Side-chain changes in a minibinder directed at an NAD(P)-binding domain

A methionine on one strand of the target is the most distinctive residue of the site, since side chains from two helices of the starting binder converge on it. The target is an NAD(P)-binding domain-containing protein from Dothideomycetes, possibly represented by a single domain, and the binder is a 69-residue minibinder. Nothing here is measured: structures and outcomes alike are computed predictions.

Target sequence: MSAPTQQPTIAFIGATGGATIPALASALLANHHCTALARNPSKLRDLLIDGRKVPAALVDSHLTIVGGSASSAAAMRALLAAPHAGPKALVSFIVSGIGSLPKMQLNPLKPVTLQDPHVCETAVNTATEALRGLLAEGYRAPGAADGRPAMVVISTTGVSRIARDVPVACMPGYHWLLAVPHVDKRAMEDRVVAATKGADATLRGFVAVRPSLLIDGEGKGLASVKVGWEGAEKGADGAPGPAIGYAITREDVGAWIWEEAVLKNDKWANKCVSLTY

Starting binder sequence: MEEFYKFVDNFPGLTPERRAQIRSEGEEMFEQLKKELGPDADKPENLRLMDRILIIAALMMIIMFMNIN

Predicted starting complex, target first:
Amino acid sequence: MSAPTQQPTIAFIGATGGATIPALASALLANHHCTALARNPSKLRDLLIDGRKVPAALVDSHLTIVGGSASSAAAMRALLAAPHAGPKALVSFIVSGIGSLPKMQLNPLKPVTLQDPHVCETAVNTATEALRGLLAEGYRAPGAADGRPAMVVISTTGVSRIARDVPVACMPGYHWLLAVPHVDKRAMEDRVVAATKGADATLRGFVAVRPSLLIDGEGKGLASVKVGWEGAEKGADGAPGPAIGYAITREDVGAWIWEEAVLKNDKWANKCVSLTY
Amino acid sequence: MEEFYKFVDNFPGLTPERRAQIRSEGEEMFEQLKKELGPDADKPENLRLMDRILIIAALMMIIMFMNIN
Repeated sequence: MSAPTQQPTIAFIGATGGATIPALASALLANHHCTALARNPSKLRDLLIDGRKVPAALVDSHLTIVGGSASSAAAMRALLAAPHAGPKALVSFIVSGIGSLPKMQLNPLKPVTLQDPHVCETAVNTATEALRGLLAEGYRAPGAADGRPAMVVISTTGVSRIARDVPVACMPGYHWLLAVPHVDKRAMEDRVVAATKGADATLRGFVAVRPSLLIDGEGKGLASVKVGWEGAEKGADGAPGPAIGYAITREDVGAWIWEEAVLKNDKWANKCVSLTY
Repeated sequence: MEEFYKFVDNFPGLTPERRAQIRSEGEEMFEQLKKELGPDADKPENLRLMDRILIIAALMMIIMFMNIN
């Protein structure tokens, strides 16, 4: 056996989602230890083995699945610990692709809403509160300069306060139809940004990944993905602004998260990154 | 509900899980619409109207799924 390498451990929230599971599968296939929060652990295991063709032995040896809700403090604490990486070790990265399923309602102004319109914000709050407790107990992320993890969240185009990030033709639909999820995604972004600031920061940095409308199917490859970014506040030096487009596959979003947001985190730290074709 | 099911079952690119969810949500909304209309719910023009409302709601759910990871 060669000398052990220090590989970061990655926690996943919303791991069964089509934009998230490709990143989890890639991390496992690259022999990273991972944790994942799932309400149904056996469903996640089956999706990885049968759907993503991750060897069962690799899932069993490198993945810890924590059963529970993103609102559970105990589940979040278990998710964020990385005991294989050492005593009182934290995961190095947190990837959240959590979202709520839509539902119909009898309201002519809002016939479709979300089952949990605050789930994205709740996941960040629960994670950062668990991190505060773990950090106070001496838990630290190995290899991180200040011992705090970085967090990657899947947001959406349409939430920018700085620039137009959707095609002009889509603006009425984005404002009306997607208002409910956009409120939650903006709140999520605000919470993750706040968690990186000040003496009480629980995260060393964030990446907010903002895909355009998500479609299923084979990815086109990352060379086909247009990438733009802005800072969390106006005036970020060198920001090219958002990339504008209509759609992107969940597969390519997940690939971008792994290849860029995680593996090249320093390049994208503290950026709100738009992804589209 | 005949046209609604036809719309949902034939819409390209939906996974079986999403078709099942849209069908289930449509069935619940149909029952709620029937309660609002009372005895008039079985009139043919009202059944057609409910079908159209459900199809619009289904399309909006499909678009909402495009914003969900």

Each trial alters the parent sequence, meaning the best binder design up to that point.

(1) The change under evaluation is Gln32 to Ser, and the resulting binder is predicted to be about as tight as the parent sequence. Both side chains rest against target Leu106 from the binder's second helix, which suggests that the extra length of glutamine adds little. Gln32 stays.

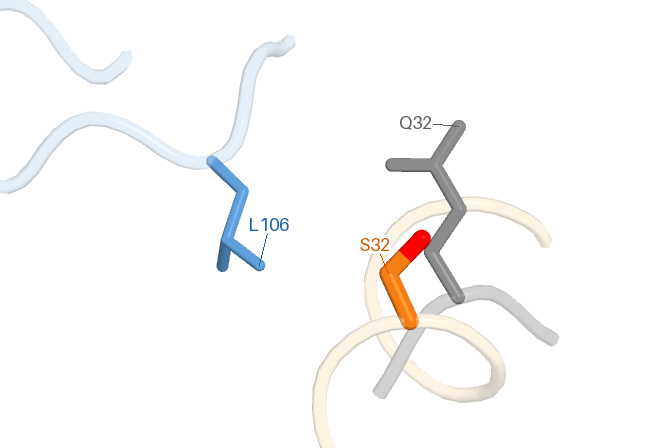
Gln32 to Ser beside target Leu106, with the old side chain in gray, the new one in orange and the target in blue. Only one of the repeated predictions is pictured each time, with dashes for its possible hydrogen bonds; a bond that most other predictions lack is treated as absent in the text.

(2) When Gln21 to Tyr is modeled, the complex is stabilized. In the second helix, glutamine lies against target Leu101 and hydrogen-bonds to the backbone of target Pro102. Tyrosine keeps both interactions, adds packing against that proline and forms a hydrogen bond to target Gln115. An aromatic ring plausibly covers this nonpolar patch better than an amide. Binder Glu25 and Glu28 also gain salt bridges to target Lys103. Tyr21 is carried forward.

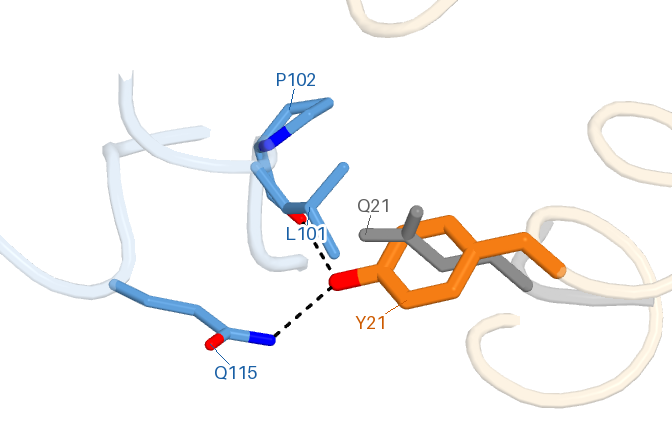
Gln21 to Tyr, with target Leu101, Pro102 and Gln115.

(3) With Met60 to Gln and Met64 to Tyr applied in the third helix, binding is predicted to be enhanced. Gln60 gives up contact with target Pro111 and Trp176, stays against Val112 and Leu177, and hydrogen-bonds to the latter's backbone. Tyr64 retains the methionine's contacts with target Pro102, Val112 and Leu114, extends to Thr113, Leu178, Val180 and Pro181, and hydrogen-bonds to the Val112 backbone. A ring with a polar tip seems suited to this largely hydrophobic pocket, although neither change can be credited alone. Both enter the parent sequence.

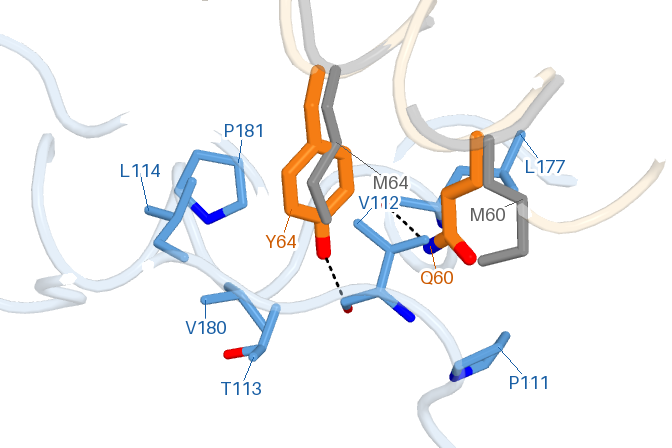
Met60 to Gln and Met64 to Tyr, with target Pro111, Val112, Thr113, Leu114, Leu177, Val180 and Pro181.

(4) For Met61 to Phe together with Asn69 to His, the predicted outcome is a large loss of affinity. In the third helix, Phe61 keeps the contacts with target Pro102, Met104 and Val112 and adds Lys103. At the binder's C-terminus, Asn69 hydrogen-bonds to the backbones of target Gly14, Ala19, Thr20 and Gly97, and to the Thr20 side chain, whereas histidine only grazes this region. The lost network is a likely cause, though the bulkier Phe61 may contribute. Neither change is kept.

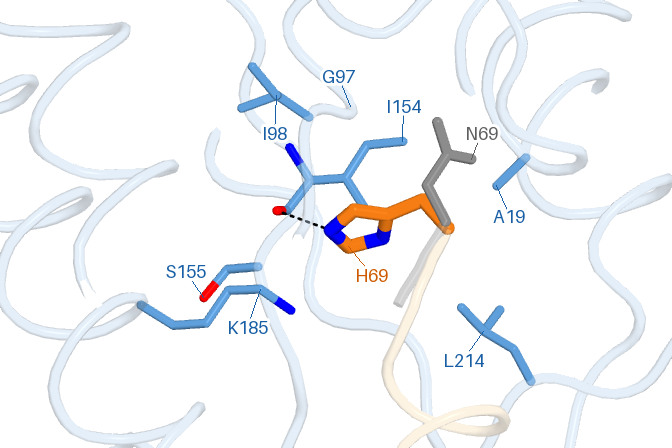
Asn69 to His, with target Ala19, Gly97, Ile98, Ile154, Ser155, Lys185 and Leu214.

(5) Predicted affinity for the Ile63 to Arg variant goes down. Isoleucine, in the third helix, sits against target Leu178, while arginine makes only glancing contact with target Leu177 and Leu178. A flexible, charged side chain is probably a poor partner for these leucines, and Ile63 is retained.

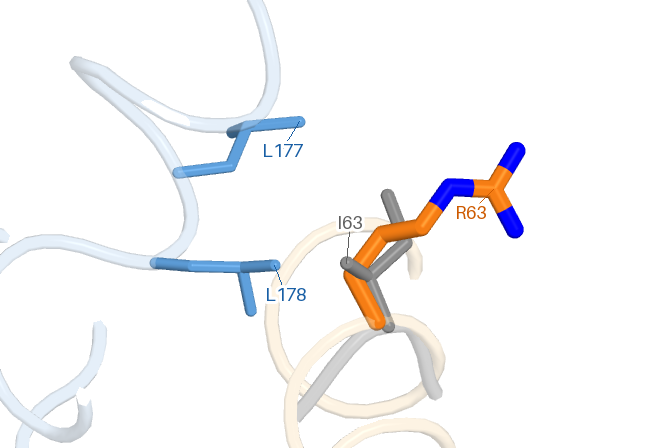
Ile63 to Arg, with target Leu177 and Leu178.

(6) Computed affinity after Gln60 to His and Phe65 to Trp stands below that of the parent sequence. His60 gains contact with target Pro111 but loses the hydrogen bond to the backbone of target Leu177, which binder Tyr64 now engages. Further along the third helix, Trp65 reproduces the phenylalanine's packing against target Leu101 and Pro102 and its backbone hydrogen bond to target Arg250. The contacts do not reveal which change is responsible, and both are dropped.

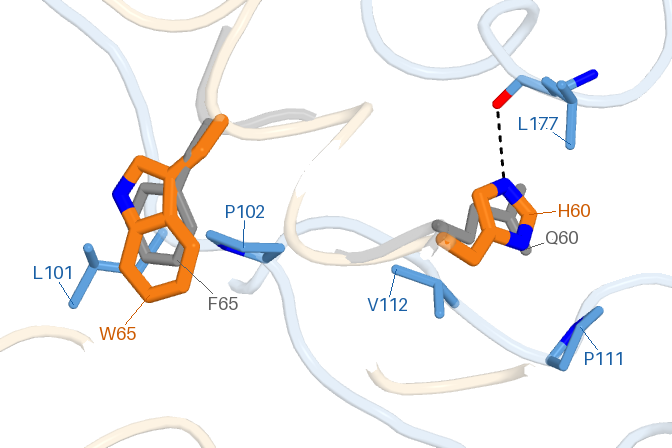
Gln60 to His and Phe65 to Trp, with target Leu101, Pro102, Pro111, Val112 and Leu177.

(7) Gln32 to Ser is evaluated again, now alongside Tyr21, Gln60 and Tyr64, and the variant is expected to bind about as tightly as the parent sequence. Either residue touches target Leu106, as before, so the intervening changes seem to give this position no new importance. Glutamine remains.

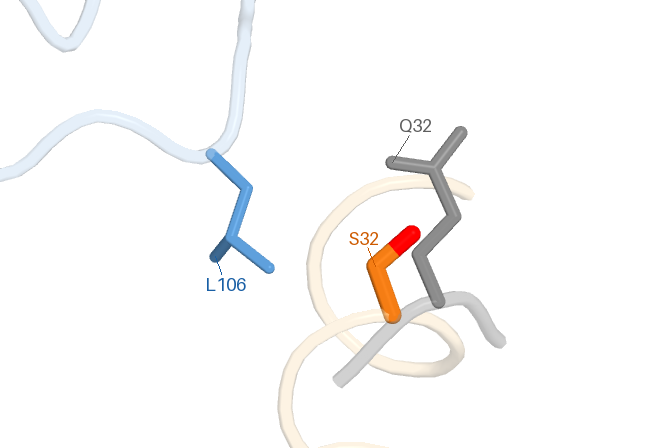
Gln32 to Ser, with target Leu106.

(8) Modeling Ala57 to Gln yields a more stable complex. From the third helix, alanine reaches only target Met104. Glutamine preserves that contact, lies against target Pro111 and hydrogen-bonds to the backbones of target Gln105 and Pro111, while binder Met29 gains contact with target Gln105. The longer side chain apparently brings its amide to main-chain groups that a methyl can neither reach nor satisfy. Gln57 joins the parent sequence.

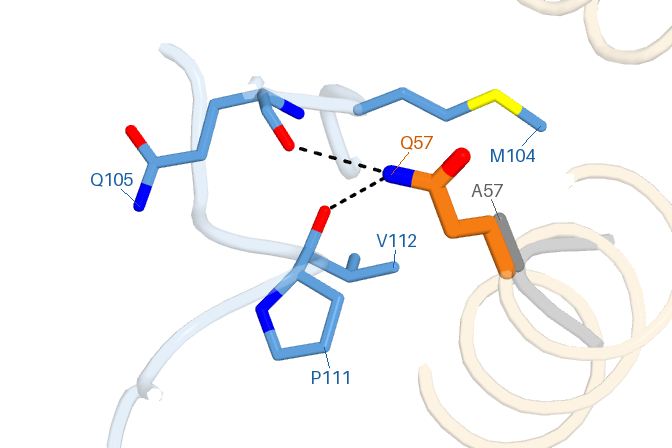
Ala57 to Gln, with target Met104, Gln105, Pro111 and Val112.

(9) With Tyr21 to Trp applied, predicted binding is roughly maintained. Tryptophan still covers target Leu101 and hydrogen-bonds to the target Pro102 backbone, but lacks tyrosine's packing against that proline and its bond to target Gln115. Elsewhere, binder Phe4 gains contact with target Met104. The advantage over the original glutamine may therefore owe more to an aromatic ring than to the extra hydrogen bond. Tyr21 stays.

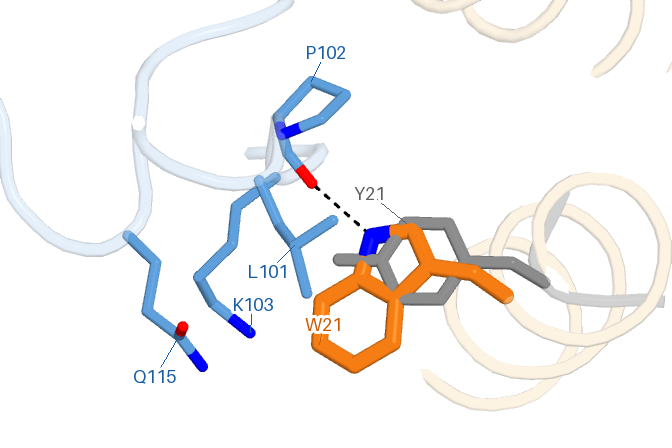
Tyr21 to Trp, with target Leu101, Pro102, Lys103 and Gln115.

(10) For Asn67 to Tyr, the prediction is a loss of affinity. At the end of the third helix, asparagine hydrogen-bonds to target Thr156 and touches Leu178. Tyrosine contacts target Thr156, Leu178, Pro181 and His182, and moves its hydrogen bond to His182. Meanwhile, binder Asn69 loses its bonds to the backbones of target Gly14 and Ala19. The larger ring may gain its contacts at the cost of unsettling the binder's terminus. Asn67 is kept.

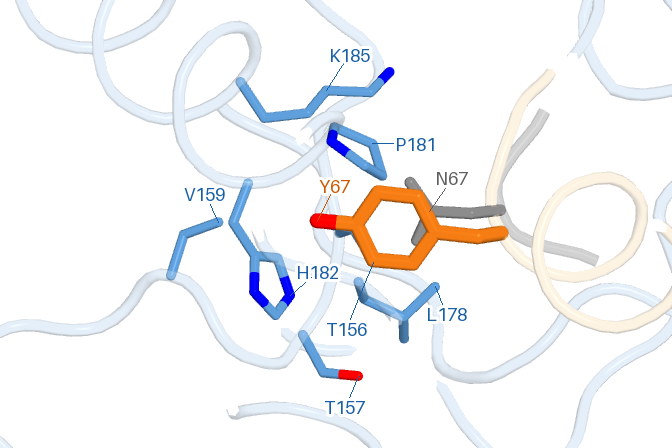
Asn67 to Tyr, with target Thr156, Leu178, Pro181, His182 and their neighbors.

(11) Predicted affinity for the variant combining Gln32 to His and Tyr64 to Trp falls. At binder position 32, both residues now merely brush target Leu106. Trp64 touches the same pocket residues as tyrosine, but hydrogen-bonds to the backbone of target Leu177 instead of Val112. Binder Gln60 loses its own bond to that leucine, and binder Tyr21 its packing against target Pro102. A poorer fit of the indole is plausible, though the paired changes leave this unproven. Neither is adopted.

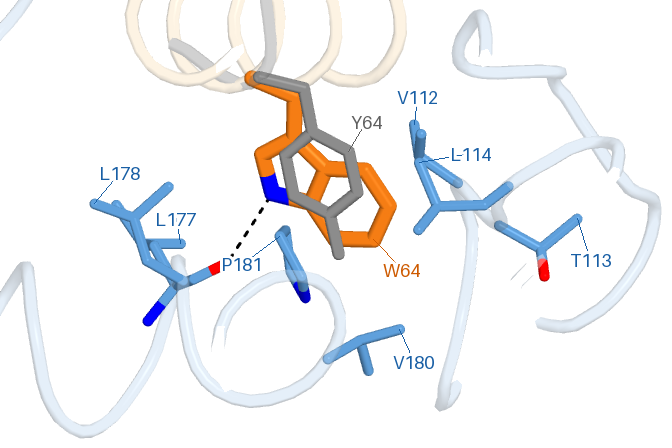
Tyr64 to Trp, with target Val112, Thr113, Leu114, Leu177, Leu178, Val180 and Pro181.

(12) Modeled affinity after Phe65 to Asn lies below that of the parent sequence. The contact with target Pro102 survives, as does the hydrogen bond from the binder backbone to target Arg250, but packing against target Leu101 disappears. Binder Asn69 also loses its bond to target Gly14. A small polar amide seems unable to replace the ring on this nonpolar surface, and Phe65 remains.

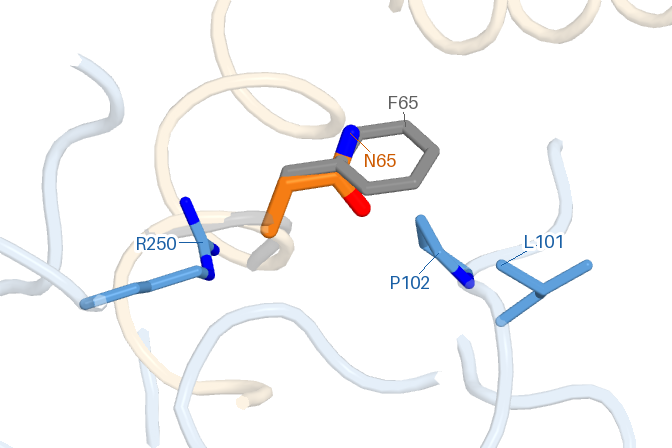
Phe65 to Asn, with target Leu101, Pro102 and Arg250.

(13) Here Phe65 to Leu and Asn67 to Tyr are evaluated together, and the result is a predicted looser binder than the parent sequence. Leucine, although hydrophobic, also keeps target Pro102 while losing Leu101. Tyr67 again trades a hydrogen bond to target Thr156 for one to His182, and binder Asn69 loses its bond to target Gly14. Since Tyr67 is unfavorable alone, the effect of leucine is uncertain. Both changes are set aside.

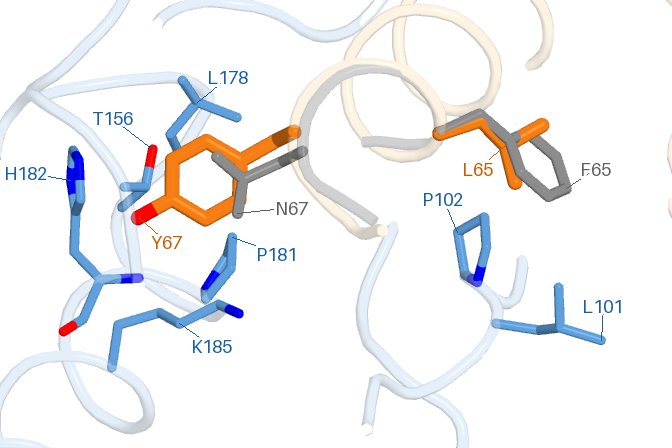
Phe65 to Leu and Asn67 to Tyr, with target Leu101, Pro102, Thr156, Leu178, Pro181, His182 and Lys185.

(14) When Gln60 to Ile is modeled, the stability of the complex is essentially unaffected. Isoleucine stays against target Val112 and Leu177 without glutamine's hydrogen bond to the leucine backbone. That bond is either dispensable or offset by the one binder Tyr64 now makes to the same residue. The parent sequence keeps Gln60.

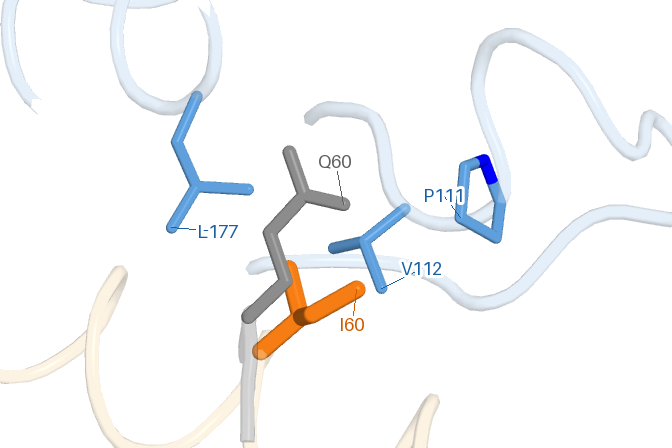
Gln60 to Ile, with target Pro111, Val112 and Leu177.

(15) With Gly26 to Ile applied, binding is expected to be greatly reduced. Both residues scarcely reach target Met104 from the second helix, so the local contacts do not explain the loss. Farther away, binder Asn69 loses its bond to target Gly14 and its packing against target Ala19. A branched side chain might disturb the binder's own packing and shift the terminus, but this is conjecture. Gly26 is retained.

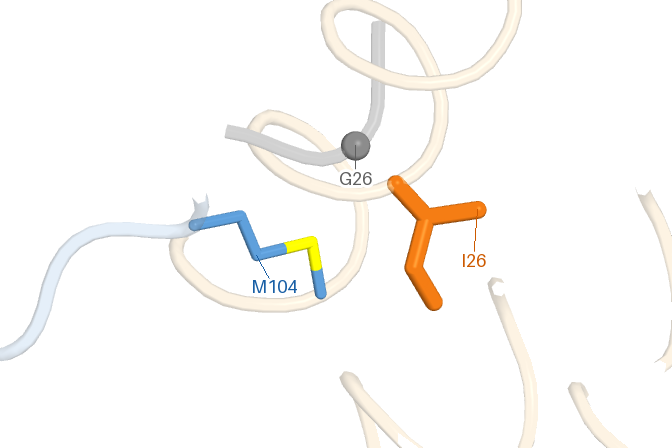
Gly26 to Ile, with target Met104.

(16) For Glu25 to Gln, the predicted outcome is no appreciable change in affinity. In the second helix, glutamine preserves the packing against target Lys103 and Met104 and the hydrogen bond to the methionine backbone, losing only the salt bridge to the lysine. The charge therefore appears to matter little. Glu25 stays.

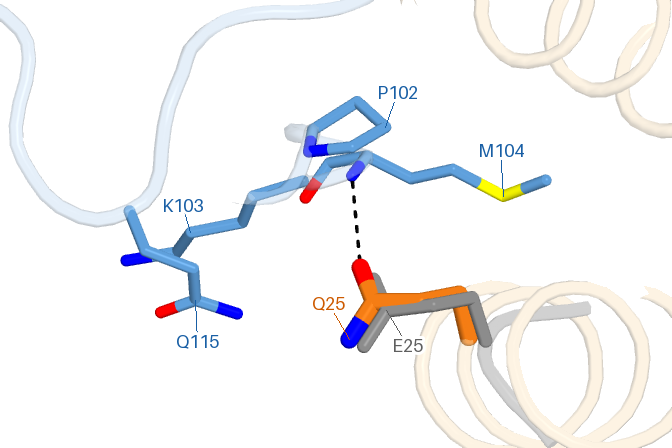
Glu25 to Gln, with target Pro102, Lys103, Met104 and Gln115.

The best design overall carries Gln21 to Tyr, Ala57 to Gln, Met60 to Gln and Met64 to Tyr. It is predicted to bind far better than the starting design, and its interface is modeled with confidence.

Final binder sequence: MEEFYKFVDNFPGLTPERRAYIRSEGEEMFEQLKKELGPDADKPENLRLMDRILIIQALQMIIYFMNIN

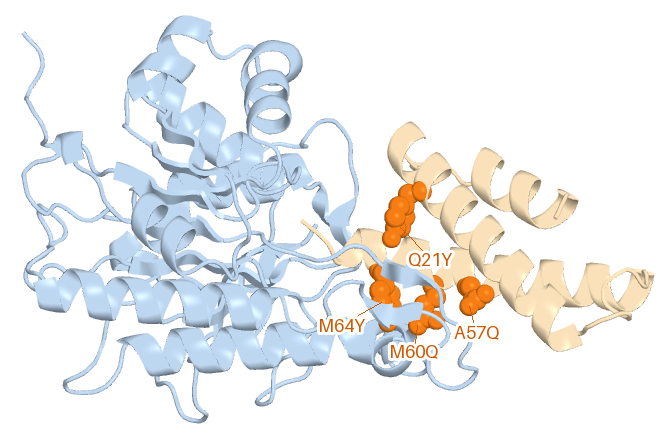
The whole final complex, with the target in pale blue, the binder in pale orange and the side chains that differ from the start as orange spheres.

The predictions favor an interface carried by the binder's second and third helices and its C-terminus. Against target Leu101 and Pro102, they favor tyrosine or tryptophan at binder position 21 and phenylalanine at 65. They also favor glutamine at binder position 57, which reaches the target backbone, and a hydrophobic residue such as isoleucine at 63. Tyrosine at 64, introduced together with glutamine at 60, appears to suit the pocket around target Val112. At binder positions 67 and 69, compact asparagines supply hydrogen bonds to target Thr156 and the target's glycine-rich loops.

The modeled binder tolerates glutamine at 25, serine at 32 and isoleucine at 60. The predictions argue against branched bulk at 26, arginine at 63, a small polar residue at 65 and a large ring at 67. With less certainty, because each appears only in a pair, they also disfavor tryptophan at 64 or 65, phenylalanine at 61 and histidine at 60 or 69. Several unfavorable variants lose hydrogen bonds at binder Asn69, so the predictions favor added contacts that leave this terminal network intact.